The surface the binder covers is a mixed patch on a small domain. Strands supply aromatic, hydrophobic and polar side chains, a loop adds glycine and phenylalanine, and a helical region brings acidic residues, an arginine and a valine. The target is a DUF1508 domain-containing protein from Marichromatium, and the binder is a 90-residue minibinder. Both the structures and the binding outcomes described here are computed by a prediction model, not measured.

Target sequence: MPLEPLHYRMIGQDDYAVEIRIDATGDYRIENGDYTSHAPRRGCLDETQRARLQRLTSALGAPDERPAPTDTSGFIVELSIGEGATQRRYRVWEGALAEDPELEALVRALEVL

Starting binder sequence: LRKAMRILRRLMKNVYDPRAEFVILRFISFYLPKVKIDEELVQALLDLYENPTEENEKILEEKIIEKGVSKKKAKEKAKAAREFFKVFRQ

In silico complex, binder last:
């Protein structure tokens, strides 16, 4: 079964961001905010990781946006699943992840790669 | 956030750990947004990330208290750090 491509961005202050890109073959790369100083980390999902990500992406609800509350801090996660017309997009303040267990599980599975 | 990143990269110049950087910067941004960042605080965070023991949690708590955070809140934040960091240690 092909994996839907995934694009994760966790965006902080001062233009700091971490990006994870996973293609349909399961190859991934991870970039931390100072991309000119260090090469991306690269890897390939094993069968267990691939199956878990497929289940987690299948369990997600409708695309959603949950901004940070006024006068709060923390990172914003942007997540894109799939490509083209069927692409699903999520933009959620990290403090709101606890309110969406399915999204939080997917985000956590990506962050431990 | 840039100051904390620069400190972390200096402290990890021999063995750069980008996951540690990411996790620590997220913690600082979410839990310590109004706290002045210096090398001692960042070293305590890195030590706790590398070795999430109760001793290192207490050391972090003390560094947070030194920044003017109440003892109760500092204890809560240091405990949150240890629990958060344990998720990312392999």
């Amino acid at each position: 079964m092909p994996l839907e491509p995934l694009h994760y961005r966790m965006i902080g202050q001062d233009d700091y961001a971490v990006e994870i890109r996973i293609d349909a073959t399961g190859d991934y790369r991870i970039e931390n905010g100072d991309y000119t100083s260090h090469a991306p980390r690269r890897g390939c999902l094993d069968e267990t990781q691939r199956a878990r990500l497929q289940r987690l992406t299948s369990a997600l609800g409708a695309p959603d946006e949950r901004p940070a509350p006024t006068d709060t801090s923390g990172f914003i996660v942007e997540l894109s699943i799939g490509e083209g017309a069927t692409q699903r997009r999520y933009r959620v303040w990290e403090g709101a992840l606890a309110e969406d267990p399915e999204l939080e599980a997917l985000v956590r599975a990506l962050e431990v790669l | 956030l840039r100051k904390a990143m620069r400190i972390l990269r200096r402290l990890m110049k021999n063995v750069y750990d980008p996951r540690a950087e990411f996790v620590i910067l997220r913690f600082i941004s979410f839990y310590l947004p109004k706290v002045k960042i210096d090398e001692e605080l960042v070293q305590a965070l890195l030590d706790l990330y590398e070795n999430p023991t109760e001793e290192n949690e207490k050391i972090l708590e003390e560094k947070i208290i030194e920044k003017g955070v109440s003892k109760k809140k500092a204890k809560e934040k240091a405990k949150a750090a240890r629990e958060f960091f344990k998720v990312f240690r392999q």

In the starting model, helix 2 of the binder does most of the work. Its Phe22 packs on the target's Met10, Val18, Phe75 and Glu111, and its Leu25 packs on the target's Tyr16. Binder Arg26 forms salt bridges with target Glu94 and Glu111, while binder Glu21 hydrogen-bonds to target Tyr16. Binder Ser29 bonds to the loop at target Ser73 and Gly74. Helix 1 and the end of helix 5 add contacts at the edges. This is the first working design.

## F27Q with F30L

This variant makes two changes in helix 2, F27Q and F30L, and is predicted to strengthen binding; it becomes the working design. Binder residue 27 has no steady target contact before or after. Phe30 packs on target Gly74, Trp93, Glu94 and Gly95, whereas Leu30 keeps only Trp93 and Glu94. Elsewhere, binder Met5 gains target Asp34 and Arg26 gains packing on Glu94, while the backbone hydrogen bond from Pro18 to Asn32 is lost. A plausible reason is that glutamine suits a position off the interface better than an exposed phenylalanine, but the two changes are not separated.

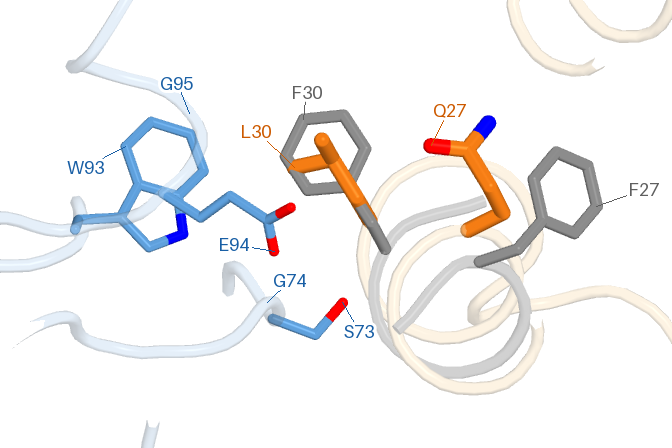
Close-up of F30L and F27Q, with the old side chains in gray, the new ones in orange and target residues Ser73, Gly74, Trp93, Glu94 and Gly95 in blue. Only one of the repeated predictions is pictured each time, with dashes for its possible hydrogen bonds; the text follows the consensus of the predictions, so the two can differ.

## R9E with Y16R

Here R9E in helix 1 is paired with Y16R in the loop before helix 2. The modelled interface deteriorates, and the working design stays in place. Binder Arg9 had a salt bridge with target Asp34 and a hydrogen bond to Thr36; Glu9 has no steady contact. Binder Tyr16 packed on target His38, and Arg16 does not. Glutamate probably suits the site poorly because it would bring a negative charge towards Asp34.

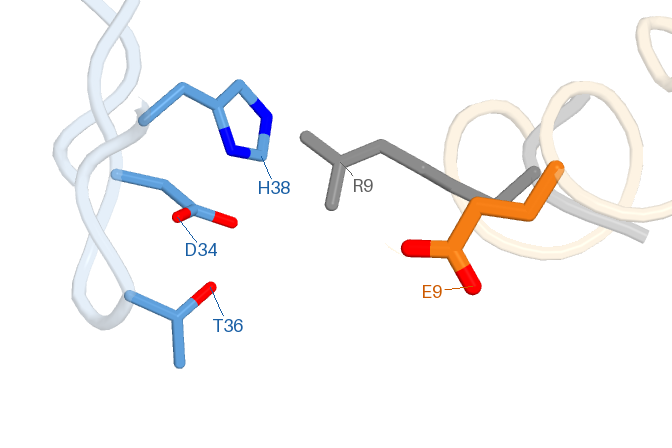
Close-up of R9E, with target residues Asp34, Thr36 and His38.

## R9L with P33S

R9L returns to the same helix 1 position, alongside P33S in the loop after helix 2. The pair is predicted to be severely harmful and is not carried forward. The model no longer places the binder with confidence, so there are no new contacts to read. What is at stake is Arg9's salt bridge with target Asp34 and its hydrogen bond to Thr36, plus a slight touch of Pro33 on Ser73. Leucine cannot replace Arg9's charge, which may account for part of the loss.

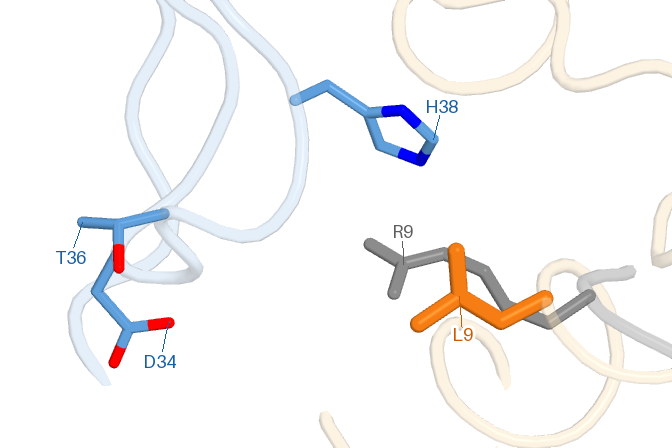
Close-up of R9L, with target residues Asp34, Thr36 and His38.

## L25R with R26Q

Two neighbours in the middle of helix 2 change together: L25R and R26Q. Binding is predicted to weaken drastically, so the working design is kept. Binder Leu25 packs on target Tyr16. Arg26 packs on target Met10, Phe75 and Glu94 and forms salt bridges with Glu94 and Glu111, despite lying near the like-charged Arg108. The changed binder has no reliable placement. Glutamine is neutral and cannot keep those salt bridges, a likely contribution, though the share owed to L25R is unknown.

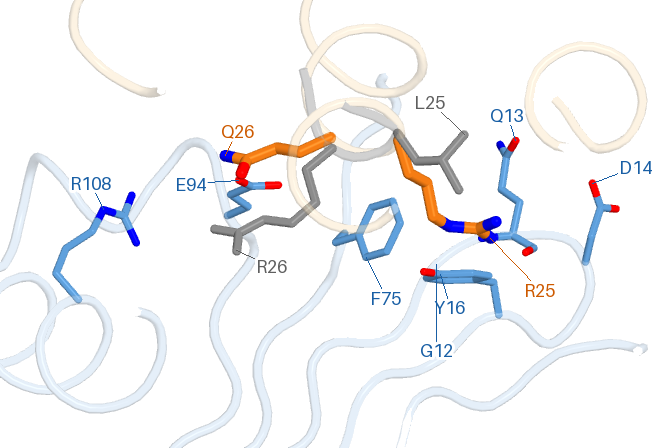
Close-up of R26Q and L25R, with the variant laid onto the earlier design's pose and target residues Gly12, Gln13, Asp14, Tyr16, Phe75, Glu94 and Arg108 drawn.

## Y16L with E21K

This variant combines Y16L in the loop with E21K in helix 2. It is predicted to destabilize the complex badly, and the working design does not change. Binder Tyr16 packs on target His38, while binder Glu21 packs on and hydrogen-bonds to target Tyr16. Glu21 also sits near target Asp34, a like charge that lysine might be expected to ease. Any such relief evidently does not make up for what is lost, and the model gives no dependable pose to show more.

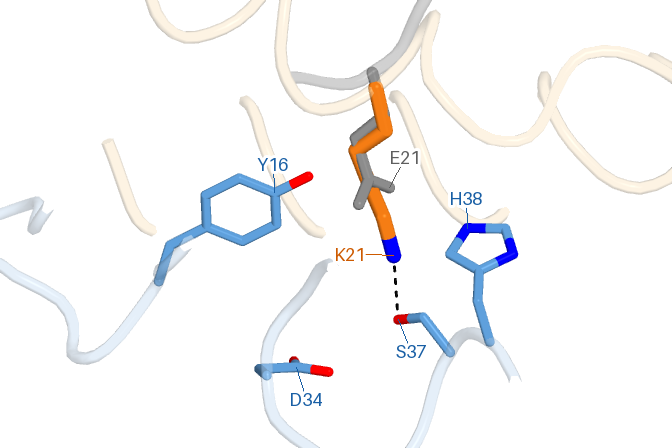
Close-up of E21K, with target residues Tyr16, Asp34, Ser37 and His38.

## M5R with F84E

M5R in helix 1 and F84E in helix 5 are predicted to be harmful together, and neither is kept. On paper the contacts look respectable. Arg5 still packs on target Tyr16 and its side chain hydrogen-bonds to the backbone of Asp14, though Met5's packing on Asp34 goes. Glu84 forms a salt bridge with target Arg108, where Phe84 made only light contact. Binder Glu21, however, loses its hydrogen bond to target Tyr16, and that loss may outweigh the new polar contacts.

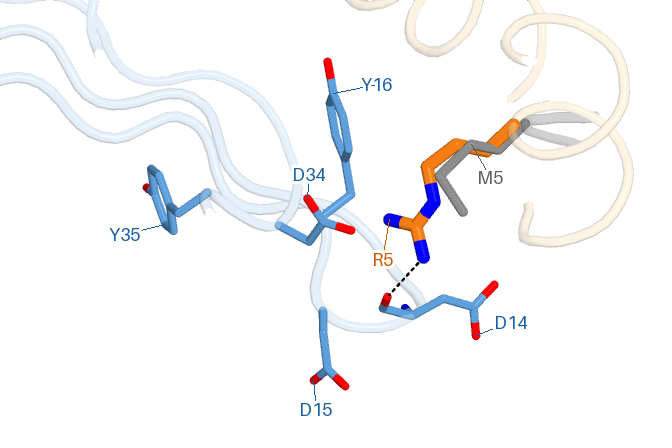
Close-up of M5R, with target residues Asp14, Asp15, Tyr16, Asp34 and Tyr35.

## R2V with R19L

With R2V in helix 1 and R19L in helix 2, the variant is predicted to be harmless: binding is about the same, and the working design is retained. Val2 still packs on target Asp14 but loses the backbone hydrogen bond that Arg2 made there. Arg19 packed on target Val112 and hydrogen-bonded to the backbone of Val112 and Leu113; Leu19 only grazes Glu111. Arg19 also sat near the like-charged target Arg41, so removing that repulsion may offset the lost bonds.

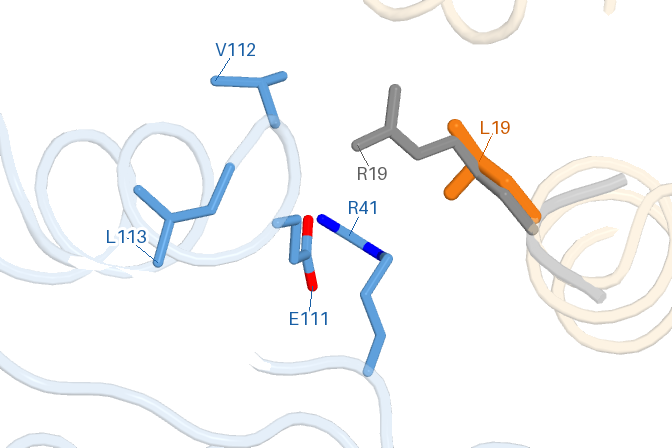
Close-up of R19L, with target residues Arg41, Glu111, Val112 and Leu113.

## M5A with F22L

M5A trims helix 1 while F22L trims helix 2, and the pair is predicted to weaken binding. The working design stands. Ala5 loses Met5's packing on target Tyr16 and Asp34. Leu22 holds on to target Val18 and Phe75 but gives up Tyr8 and Met10, and binder Phe88 loses Val112. The smaller side chains probably leave the hydrophobic surface less well covered.

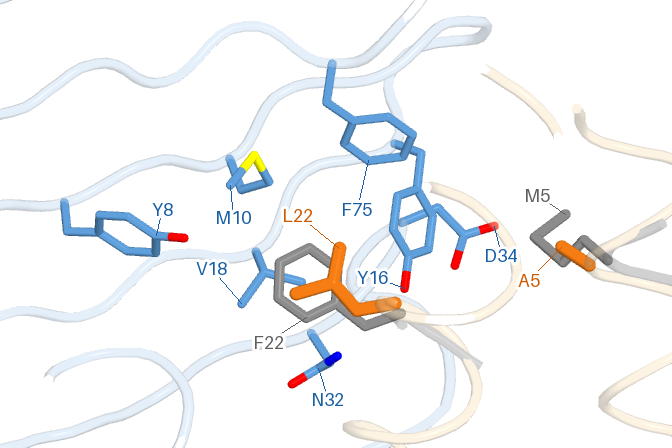
Close-up of F22L and M5A, with target residues Tyr8, Met10, Tyr16, Val18, Asn32, Asp34 and Phe75.

## Y16F with R19E

The changes are Y16F in the loop and R19E in helix 2. The modelled interface deteriorates, and both are dropped. Phe16 still packs on target His38, and Glu19 gains a salt bridge with target Arg41. Against that, binder Glu21 loses its hydrogen bond to target Tyr16, Met5 loses Asp34 and Phe88 loses Val112. One new charge pair apparently does not repay these scattered losses.

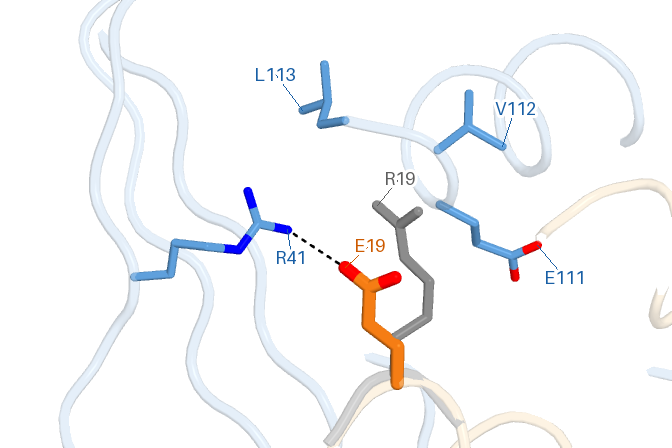
Close-up of R19E, with target residues Arg41, Glu111, Val112 and Leu113.

## R2H, L25M and F84A

Three changes are spread across the binder: R2H in helix 1, L25M in helix 2 and F84A in helix 5. Together they are predicted to weaken binding severely, and the working design remains. Arg2 packs on target Asp14 and bonds to it through its backbone, Leu25 packs on target Tyr16, and Phe84 lightly touches Glu94 and Arg108. With no confident placement of the variant, the contacts cannot say which change matters most.

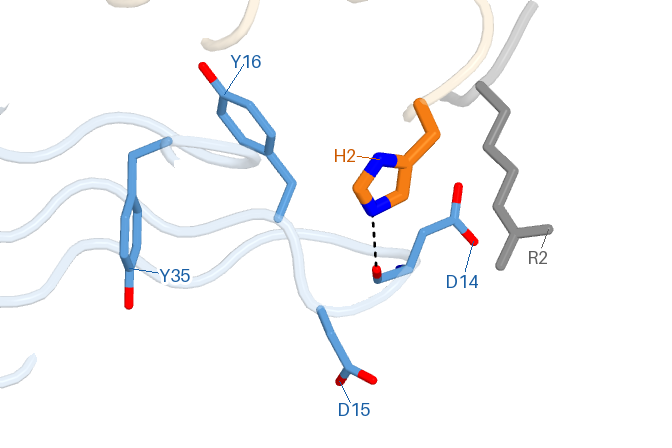
Close-up of R2H, with target residues Asp14, Asp15, Tyr16 and Tyr35.

## E21L with L25M

Both changes, E21L and L25M, lie on helix 2 where it meets target Tyr16. The variant is predicted to be very harmful and goes no further. Glu21 hydrogen-bonds to that tyrosine and Leu25 packs on it. Leucine at 21 cannot form a side-chain hydrogen bond, a probable part of the cost, but the model finds no trustworthy pose and L25M may contribute too.

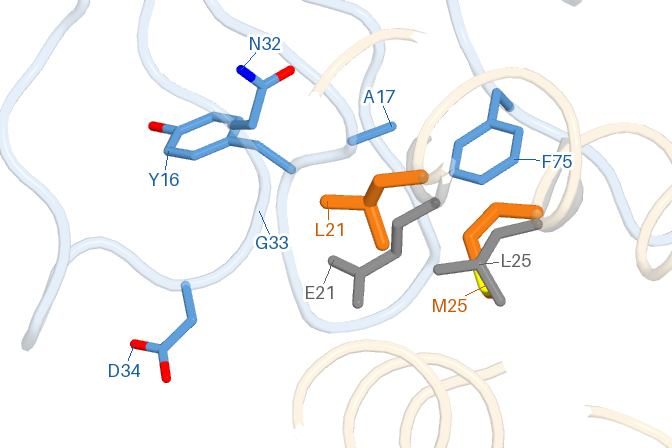
Close-up of E21L and L25M, with target residues Tyr16, Ala17, Asn32, Gly33, Asp34 and Phe75.

## R19F, K77I and V87F

R19F in helix 2 joins K77I and V87F in helix 5. This variant is predicted to stabilize the complex, and it becomes the working design. Phe19 merely grazes target Glu111, giving up Arg19's contacts with Val112 and Leu113, and residue 77 touches nothing steadily before or after. Phe87 packs on target Arg108 and Val112, which Val87 only brushed. Its larger aromatic side chain is a reasonable explanation for the gain, although the three changes are not isolated. Some contacts are lost: Met5 to Asp34, Glu21's bond to target Tyr16, and Leu30 to Glu94.

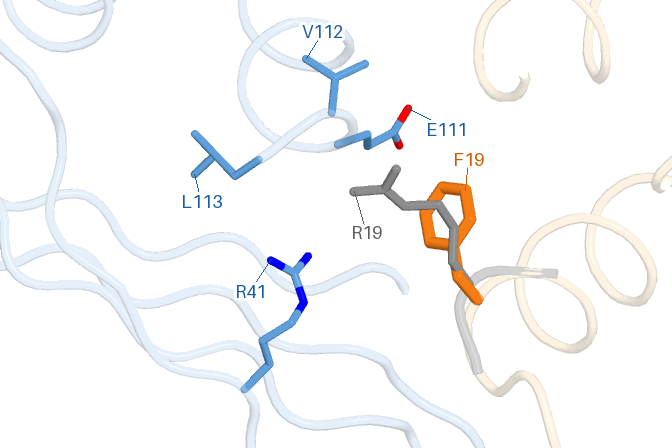
Close-up of R19F, with target residues Arg41, Glu111, Val112 and Leu113.

## M5P with E50K

M5P in helix 1 and E50K in helix 3 are predicted to be helpful, and both are carried forward. Pro5 no longer packs on target Tyr16, and residue 50 has no steady contact either way. Binder Leu1 also leaves target Gln13 and Phe75, and Arg2 loses its backbone bond to Asp14. The one recovery is Glu21's hydrogen bond to target Tyr16. The contacts do not really explain this improvement.

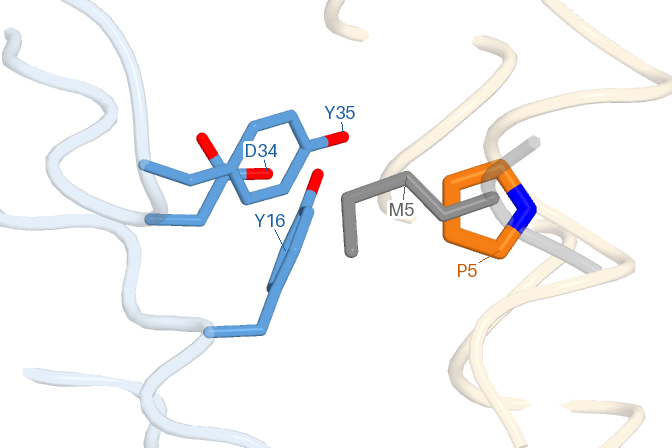
Close-up of M5P, with target residues Tyr16, Asp34 and Tyr35.

## E21M with L25V

E21M and L25V alter the helix 2 pair again. Binding is predicted to fall sharply, leaving the working design as it was. Glu21 hydrogen-bonds to target Tyr16, and Leu25 now packs on both Tyr16 and Phe75. Methionine cannot replace glutamate's charge and valine is smaller than leucine; either could hurt, and the binder is not confidently placed.

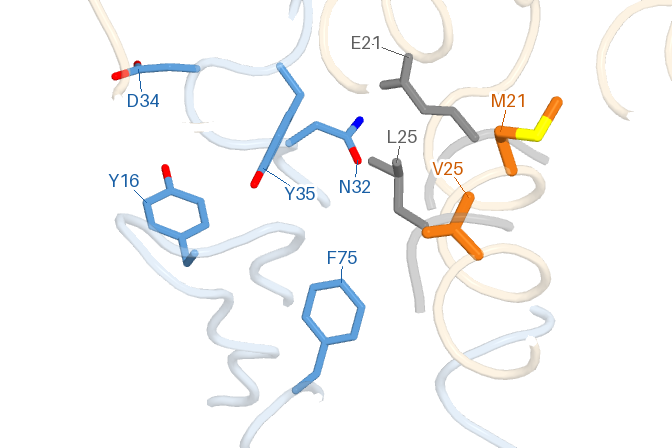
Close-up of E21M and L25V, with target residues Tyr16, Asn32, Asp34, Tyr35 and Phe75.

## L30F with F84E

L30F restores the starting phenylalanine in helix 2, and F84E changes helix 5. The combination is predicted to be strongly harmful, so the working design is unchanged. Leu30 packs on target Gly74 and Trp93, and Phe84 lightly touches Glu94 and Arg108. The bulkier phenylalanine may no longer fit beside Trp93, but without a confident pose F84E could be equally responsible.

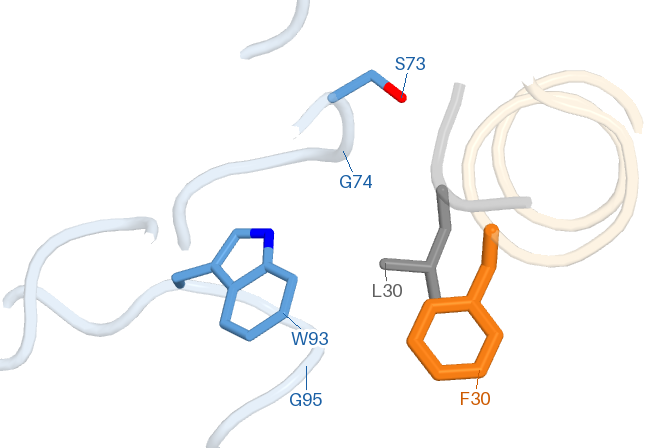
Close-up of L30F, with target residues Ser73, Gly74, Trp93 and Gly95.

## L1N with V15N

L1N at the start of the chain and V15N in the loop before helix 2 are predicted to strengthen binding, and they enter the working design. Leu1 had no steady contact; Asn1 just grazes target Gln13 and Asp14. Residue 15 touches nothing steadily before or after. Polar side chains probably suit such exposed positions better than hydrophobic ones.

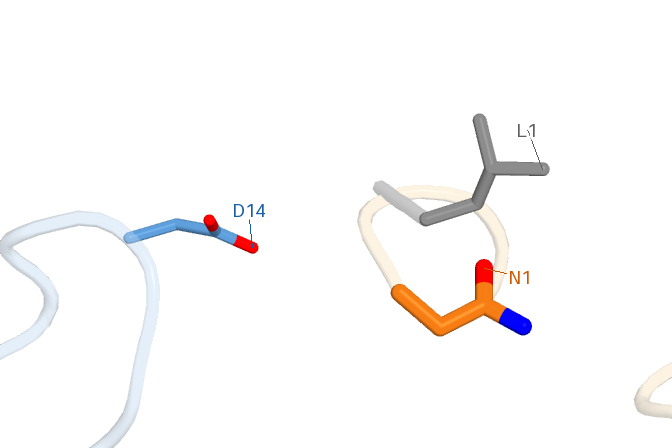
Close-up of L1N, with target residue Asp14.

## The final design and what the target wants

The best design is this last one, with computed binding far stronger than the start.

Final binder sequence: NRKAPRILRRLMKNNYDPFAEFVILRQISLYLPKVKIDEELVQALLDLYKNPTEENEKILEEKIIEKGVSKKKAKEIAKAAREFFKFFRQ

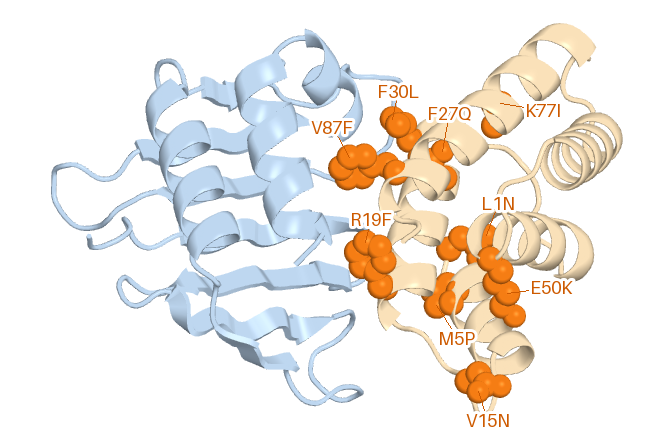
The whole final complex, with the target in pale blue, the binder in pale orange and the side chains that differ from the start as orange spheres.

The predictions favor a binder whose helix 2 carries the interface. Position 22 wants a large aromatic to cover target Tyr8, Met10, Val18 and Phe75; leucine there covers less. Position 25 seems to want leucine against target Tyr16 and Phe75, since arginine, methionine and valine all appear in variants with large losses. Position 21 favors glutamate, which bonds to target Tyr16, over lysine, leucine or methionine. Position 26 favors arginine, to pair with target Glu94 and Glu111. Ser29 was never varied, but it holds the loop at Ser73 and Gly74. Every change at 21, 25 and 26 came with others, so these lessons are likely, not proven.

At the edges, leucine at 30 looks preferable to phenylalanine against Trp93, and phenylalanine at 87 covers Arg108 and Val112. Tyrosine at 16 and arginine at 9 are best left alone, though Arg9 has no confident contact in the final model. Position 19 is tolerant: leucine is neutral and phenylalanine appears in a better variant. Position 5 needs no target contact, as proline shows.

What to avoid is removing the charge at 26, trimming the hydrophobic side chains of helix 2, or trusting a new salt bridge at the rim to repay losses in the center. Where the binder does not touch the target, polar residues are often a sensible choice.